# Nanobody variants against a Eubacterium HPt domain-containing protein

The target is an HPt domain-containing protein from Eubacterium: MNQKKMLMAGIDTCDGIQRFGGNKQLYEKFLYGFLSDPNYSIMLNAINKCDTSSAFQAAHALKGIAGNLSLIELYKNIVPLVELLRNNSTENVNFVLDPVKNSYKAIFDALSE

The starting nanobody, numbered sequentially along its chain: QWQLVESGGGLVQAGGSLRLSCTASGFTVSDAIMGWYRQTAGNEREWVALILTNGNKLNADSVKGRFTISRDNAKNTVYLQMNSLKPEDTAVYYCTAIVLITRYTDETYWGQGTPVTVSS

A model of the two together, with the target as the first chain:
């Protein structure tokens, strides 16, 4: 796991390992397990259907995962999306959704290499 | 001590305009997601407008085209320009700030509220 590569993708691995009590192997297990997390897909599908309740639940779960795994760019970018969905709105959602998509892609690509 | 102080509320006739102000202390408004919420009697607070750190603005459907959020970084102040006011806009208006406390946590701060009454 390359610390500089991960940080460029918005993953603070040093902080992440510390959150896991210094257990690098456990942190890496959960970090790479993020590739299989369904919340991003659920969130996108719910937004496309204008199902703000389901979209909020998935986005809120994704925010929590980002905080626990120290996915710093994803966490920052998803905060306003969670607030928009909390208020039952998809008006102009792409202003807040596009940064989330970009942050997610950067993480996914880094973990897939 | 982070504080938000609203002003500019009052009584206005339907069709009129008001500008609400919210001055922040303890943090820089351009580093936070700033917003306005309102609460009518007997109801939960509802979102009205947000301005993101990058300056992008979002409005609730109920006020789209009538209300505009803006930010003056030099005065550390956000505004809500309310035009074409209707009696259903009568509410207490609250300024909000969502501040990243760490890169992994955030907090929402609320002002005391400023009442707006729109008479028919």
């Amino acid at each position: 796991m390359n610390q500089k590569k991960m940080l460029m993708a918005g993953i603070d691995t040093c902080d992440g390992i510390q959150r896991f009590g210094g257990n690098k192997q456990l942190y890496e297990k959960f970090l790479y397990g993020f590739l299989s997390d369904p919340n991003y897909s659920i969130m996108l599908n719910a937004i496309n259907k204008c199902d703000t309740s389901s979209a909020f639940q998935a986005a809120h779960a994704l925010k929590g995962i980002a905080g626990n795994l120290s996915l710093i760019e994803l966490y920052k970018n998803i905060v306003p999306l969670v607030e928009l969905l909390r208020n039952n709105s998809t008006e102009n959602v792409n202003f807040v959704l596009d940064p989330v998509k970009n942050s997610y892609k950067a993480i996914f690509d880094a973990l897939s290499e | 001590q982070w504080q938000l102080v609203e002003s500019g509320g009052g009584l206005v006739q339907a069709g009129g305009s008001l500008r609400l102000s919210c001055t922040a202390s303890g943090f820089t408004v351009s580093d936070a997601i700033m917003g306005w919420y309102r609460q009518t009697a007997g109801n939960e607070r509802e979102w009205v407008a947000l301005i993101l750190t990058n300056g992008n603005k979002l409005n609730a459907d109920s006020v789209k085209g009538r209300f505009t959020i803006s930010r003056d970084n030099a005065k550390n102040t956000v505004y809500l320009q309310m035009n074409s006011l209707k009696p259903e806009d009568t509410a207490v208006y609250y300024c909000t700030a969502i501040v990243l406390i760490t890169r992994y946590t955030d907090e929402t701060y609320w002002g005391q509220g400023t009442p707006v009454t729109v008479s028919s």

All structures and binding effects here are computed predictions, not measurements.

## CDR3 and the surface around target Y75

Q: Is T105M, in the binder's CDR3 loop, an improvement or a regression from the starting design?

A: A predicted regression. Threonine only grazes target Y75, yet with methionine the binder has no reliable placement. So slight a contact does not explain the loss.

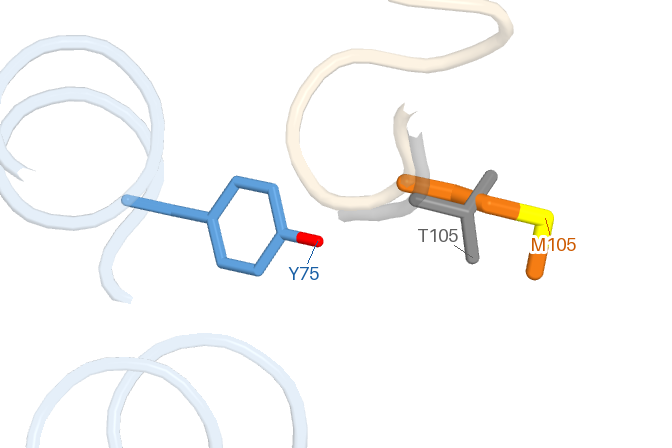
T105M beside target Y75, with the old side chain in gray, the new one in orange and target residues in blue. The close-ups each come from a single predicted structure, whose polar contacts are dashed; the text goes by what most predictions agree on, which may be fewer bonds.

Q: Does the neighboring CDR3 change Y104K make binding tighter or looser?

A: Looser, the prediction says. Tyrosine hydrogen-bonds to target D15, rests against D15 and R19, and makes a backbone hydrogen bond to Y75. Lysine could in principle pair with the aspartate, but no convincing complex emerges.

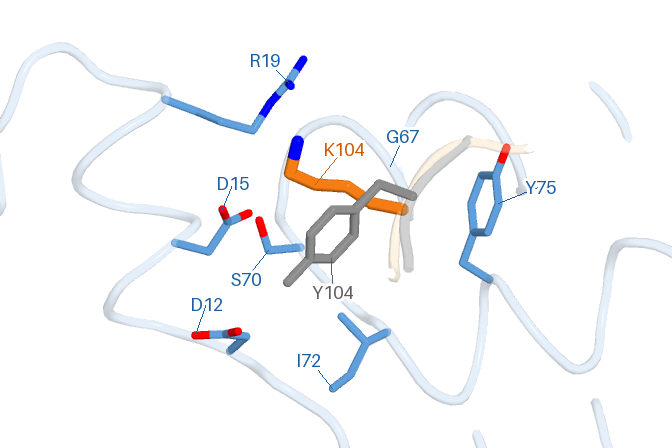
Y104K with target residues including D15, R19 and Y75.

Q: If L100D in CDR3 were the only difference, would binding stay the same?

A: No, it is predicted to weaken. Leucine lies against target Y75 and K76, while aspartate leaves the binding position uncertain. Even with a lysine nearby, this helical patch seems to need nonpolar cover.

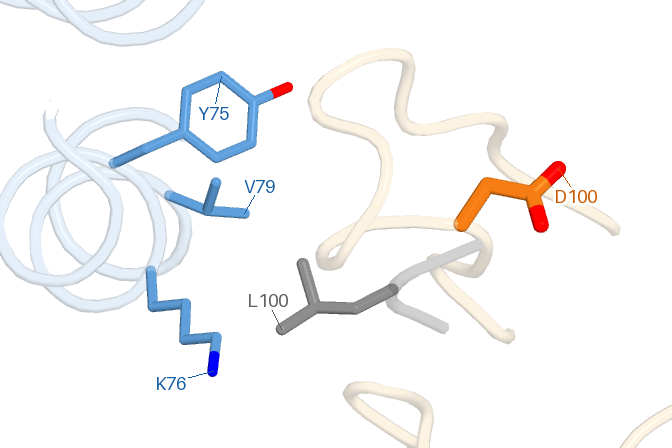
L100D with target Y75, K76 and V79.

Q: Is R103P, also in CDR3, a step forward or back?

A: A predicted step forward, making this variant the current lead. Arginine forms a salt bridge with target D12 and touches I72, whereas proline keeps only the I72 contact. Its ring may steady the loop enough to outweigh the lost charge pair.

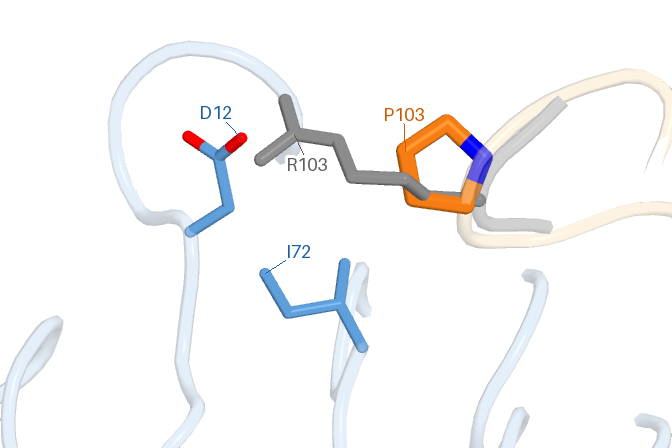
R103P with target D12 and I72.

## CDR2 beside target F95

Q: Does N56I in CDR2 tighten or loosen binding relative to the current lead?

A: Neither: modelled binding is about equal, so N56 stays. Both side chains lean on target F95, and making this contact more hydrophobic brings no evident benefit.

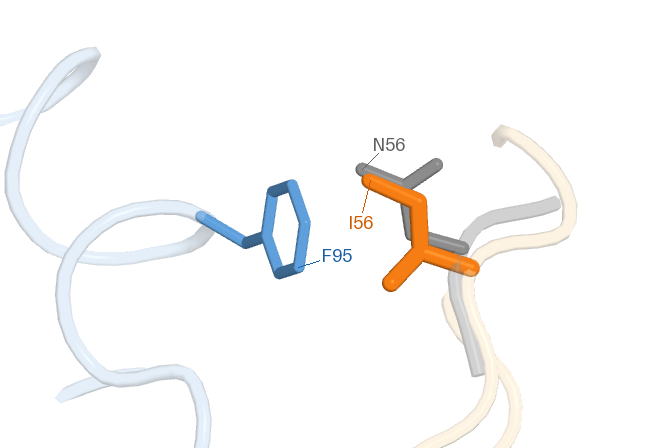
N56I beside target F95.

## CDR3 along the target's helices

Q: Would binding hold steady with D106I in CDR3?

A: No, predicted binding falls sharply. Aspartate makes a salt bridge with target K63, hydrogen-bonds to Y75 and touches V79. Isoleucine can supply neither polar interaction, which probably explains why the variant cannot be placed reliably.

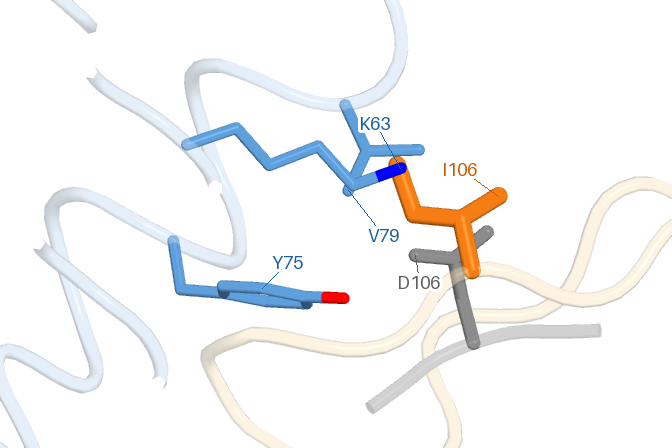
D106I laid onto the earlier design's pose, with target K63, Y75 and V79.

Q: Is Y104V an improvement or a regression?

A: A predicted improvement, and it joins R103P in the current lead. Here tyrosine hydrogen-bonds to target D15 and contacts D15, R19 and I72. Valine instead nestles against target G67, S70, I72 and Y75, with a backbone hydrogen bond to Y75. A compact, branched side chain appears to fit this surface well enough to make up for leaving the charged residues behind.

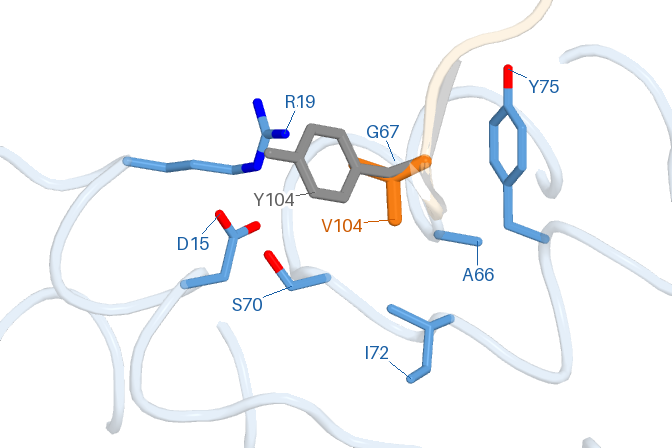
Y104V with target residues including D15, R19, G67, S70, I72 and Y75.

Q: Does V104R bind more tightly or more loosely than the current lead?

A: More loosely, as modelled. Arginine gains a salt bridge to target D15, but sits near the positive R19 and loses valine's packing against I72 and Y75. Repulsion and poorer fit may outweigh the bridge. The binder's framework contacts also shift, with Y37 and W47 letting go of target E83 and gaining contacts with N87 and S89, respectively.

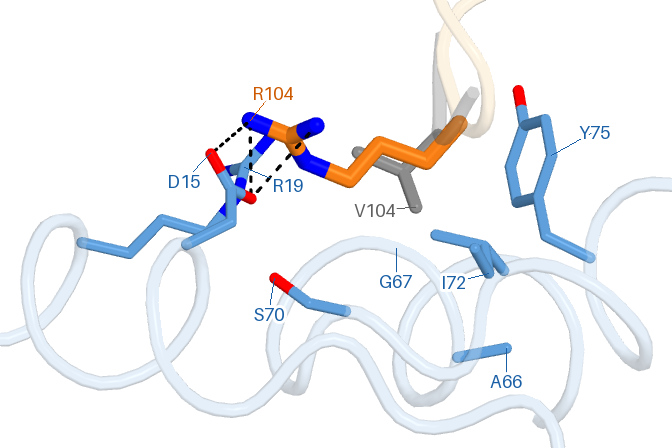
V104R with target residues including D15, R19, I72 and Y75.

Q: If T105W were the only difference, would binding remain the same?

A: Yes, roughly, in the prediction, so threonine stays. Despite its bulk, tryptophan merely brushes target Y75, as threonine does. Binder D106 picks up a contact with target V79, to no clear advantage.

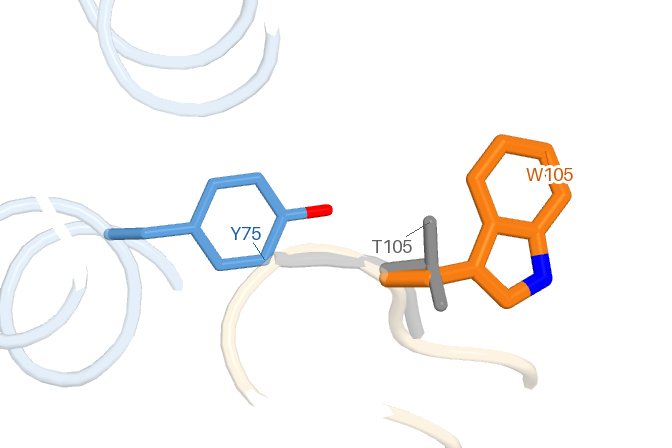
T105W beside target Y75.

Q: Is L100V better or worse for binding?

A: Far worse, by prediction. Leucine reaches target Y75 and K76, but valine, one carbon shorter, makes no lasting contact. Binder V104 also loses its packing against target Y75, and binder W47 its contacts with target E83. Position 100 apparently needs reach as well as hydrophobicity.

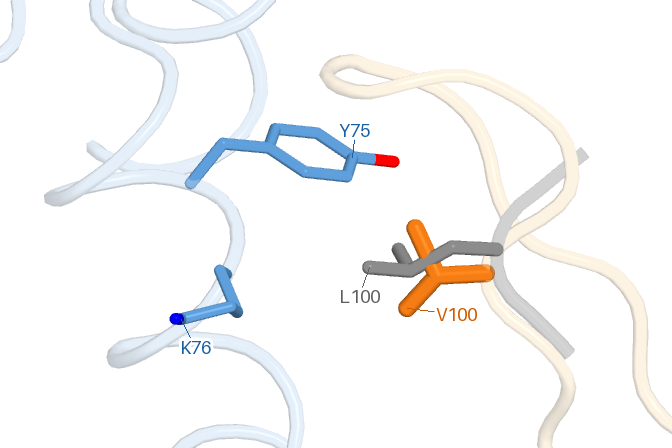
L100V with target Y75 and K76.

Q: Does I98H, near the start of CDR3, strengthen or weaken binding?

A: It greatly weakens predicted binding. Isoleucine sits against target E83, while histidine yields no trustworthy arrangement of the complex. A flat, polar ring may be a poor substitute for aliphatic packing against that glutamate.

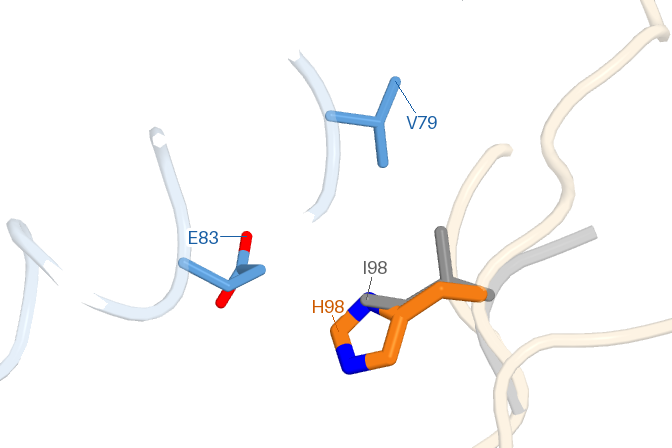
I98H laid onto the earlier design's pose, with target V79 and E83.

Q: Would V104K leave binding unchanged?

A: No, computed binding drops steeply. Lysine forms a salt bridge with target D15 and keeps the backbone hydrogen bond to Y75, but approaches the like-charged R19 and gives up packing against S70, I72 and Y75. Binder W47 also loses hydrogen bonds to target E83 and N87. As with arginine, the bridge seems a poor trade for valine's fit.

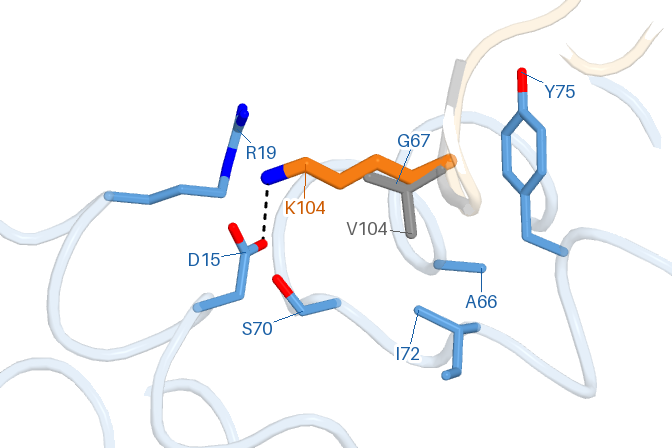
V104K with target residues including D15, R19, G67 and Y75.

Q: Is V104M an improvement or a regression?

A: A predicted regression, so valine stays. Methionine keeps most of valine's contacts and extends to target D15 and R19, but retains only the backbone hydrogen bond at Y75. Binder W47 again loses its hydrogen bonds to target E83 and N87. Since methionine is neutral, shape probably matters here apart from any charge repulsion.

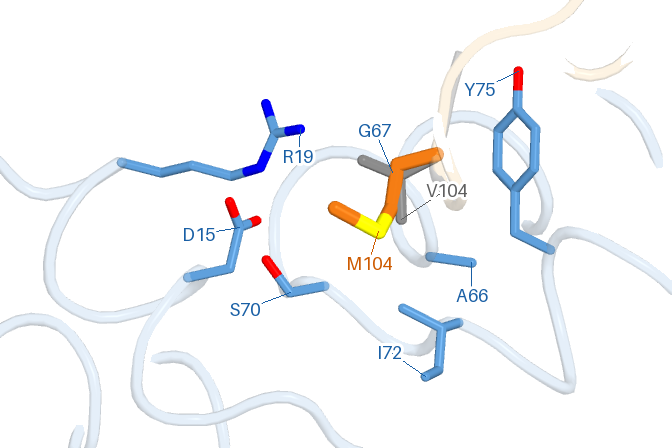
V104M with target residues including D15, R19, I72 and Y75.

## CDR2 near target F95 and V96

Q: Does the CDR2 variant L58H hold the target more tightly or more loosely?

A: Much more loosely, according to the prediction. Leucine lies against target F95, and with histidine the binder finds no dependable position. The likely cost is putting a polar group where a hydrophobic side chain meets the aromatic ring.

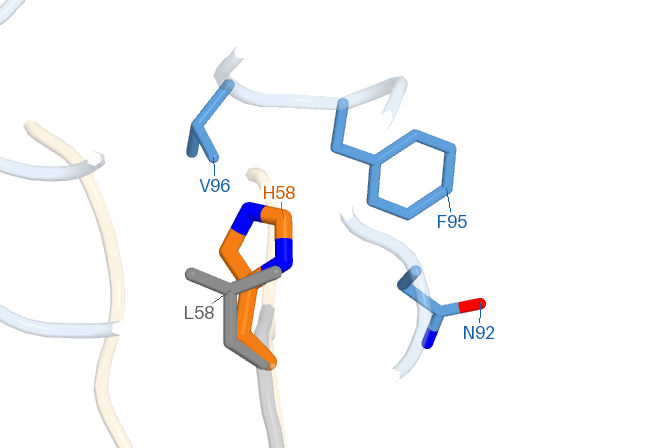
L58H laid onto the earlier design's pose, with target N92, F95 and V96.

Q: With K57L next door as the only change, would binding stay the same?

A: Yes, it is expected to be similar, and the change is not kept. Both lysine and leucine only skim target F95. Binder L58 gains a contact with target V96, without a clear payoff.

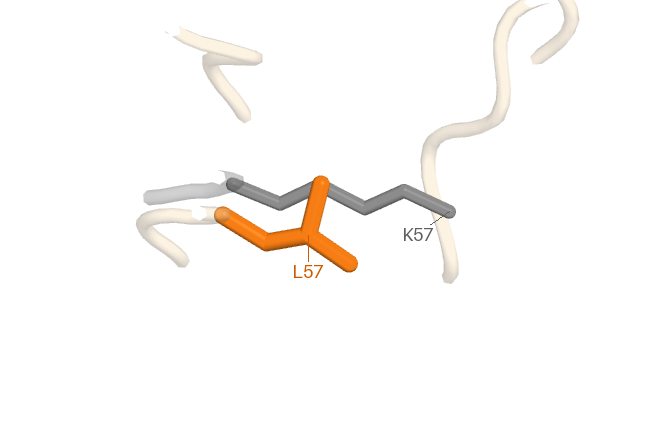
K57L, with no target residue close enough to be drawn.

Q: Is K57M a gain or a loss?

A: Neither: predicted binding is on par, and lysine stays. The faint contact with target F95 fades, and binder W47 loses its packing against target E83. Position 57 seems to contribute little directly.

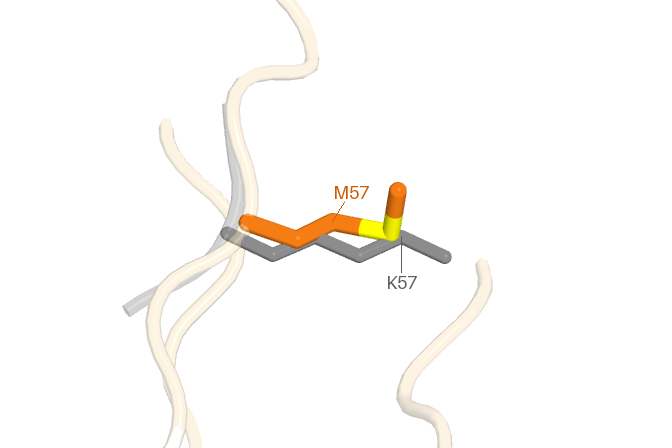
K57M, with no target residue near enough to show.

## CDR1 and CDR3 around target E83

Q: Does I33L in CDR1 make binding tighter or looser?

A: Much tighter, as predicted, and it joins R103P/Y104V in the current lead. Isoleucine touches target P80, while leucine spans P80 and E83, about a helical turn apart. In the binder's framework, Y37 gains packing and a hydrogen bond with target N87, while W47 gains target S89 but loses its E83 contacts and backbone hydrogen bond to N87. The two side chains are isomers, so the benefit probably comes from how their branching seats the binder on the helix.

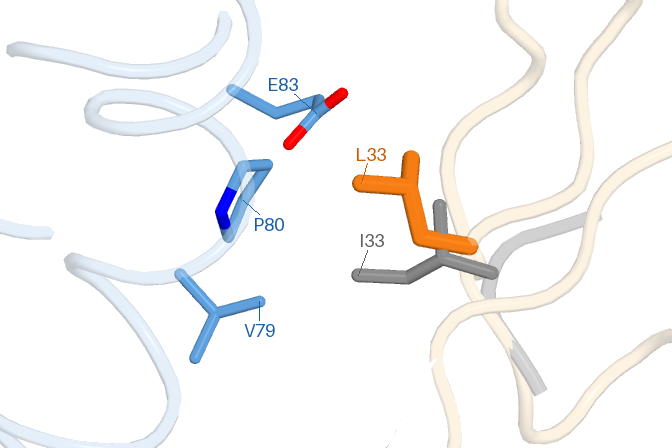
I33L with target V79, P80 and E83.

Q: If I98F in CDR3 were the only difference, would binding hold?

A: No, it is predicted to fall a long way. Isoleucine rests against target E83, but the phenylalanine variant has no well-defined binding position. The ring is hydrophobic too, so its bulk or shape may be the obstacle.

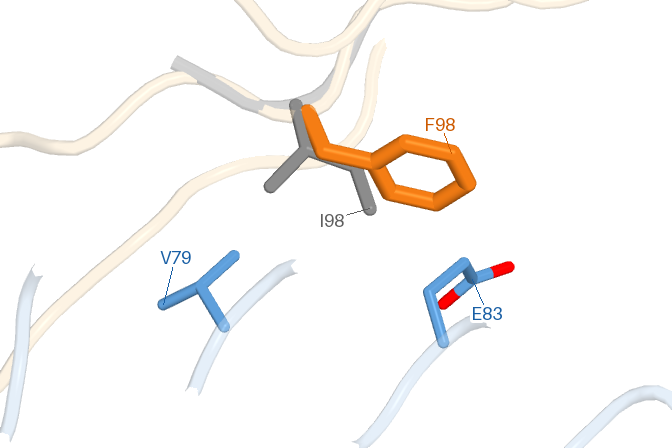
I98F laid onto the earlier design's pose, with target V79 and E83.

Q: Is I98K an improvement or a regression from the current lead?

A: A large predicted regression. Lysine keeps the contact with target E83, adds a salt bridge to it and touches V79, but brings its charge close to target K63. Binder Y37 also loses its packing against target N87. Repulsion and the cost of partly burying a charge may exceed what the bridge returns.

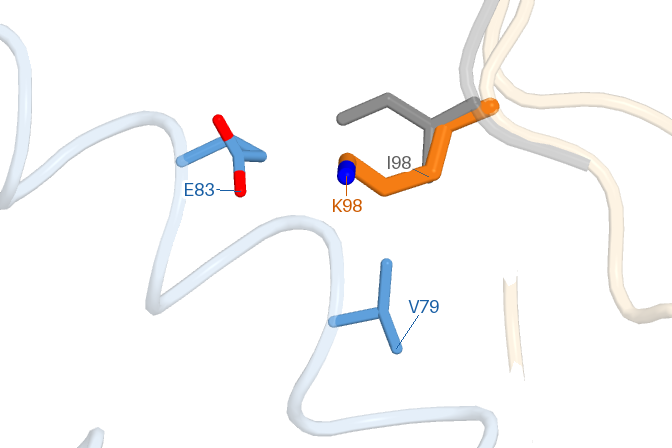
I98K with target V79 and E83.

## The whole interface

The best design carries I33L/R103P/Y104V and is predicted to bind far better than the start, with a confidently modelled interface.

Its sequence: QWQLVESGGGLVQAGGSLRLSCTASGFTVSDALMGWYRQTAGNEREWVALILTNGNKLNADSVKGRFTISRDNAKNTVYLQMNSLKPEDTAVYYCTAIVLITPVTDETYWGQGTPVTVSS

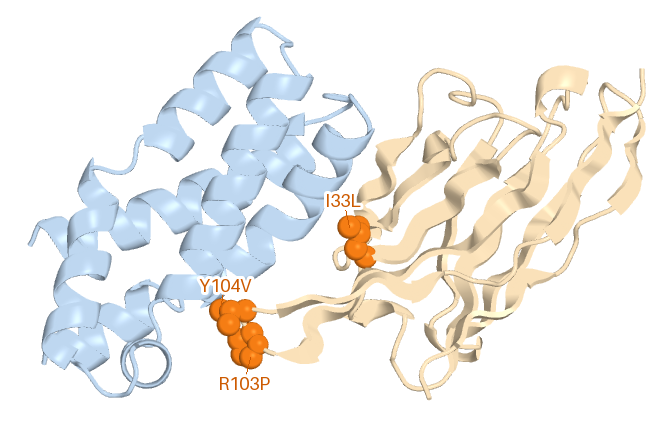
The final complex, with the target in pale blue, the binder in pale orange and the I33L/R103P/Y104V side chains as orange spheres.

The predictions favor closely fitted aliphatic side chains along the target's helical surface from I72 to E83. On the binder, that means leucine at 33, isoleucine at 98, leucine's full reach at 100, proline at 103 and compact valine at 104. They also favor aspartate at 106, as a polar anchor to target K63 and Y75, and leucine at 58, which in this design meets target L84, E91 and N92.

Other binder contacts are present but not tested by any change: Y37 and W47 around target N87, L52 against target F95 and V96, and K64 paired with target E91. The changes tried at binder positions 56, 57 and 105 offer no predicted gain, and methionine at 105 does harm.

The predictions argue against rings or lysine at 98, a shorter or acidic side chain at 100, long side chains at 104, isoleucine at 106 and histidine at 58. They also discourage adding a positive residue just to reach target D15 or E83, since each has a positive neighbor on the target. At both sites, a well-fitted nonpolar side chain is predicted to serve better than a new salt bridge.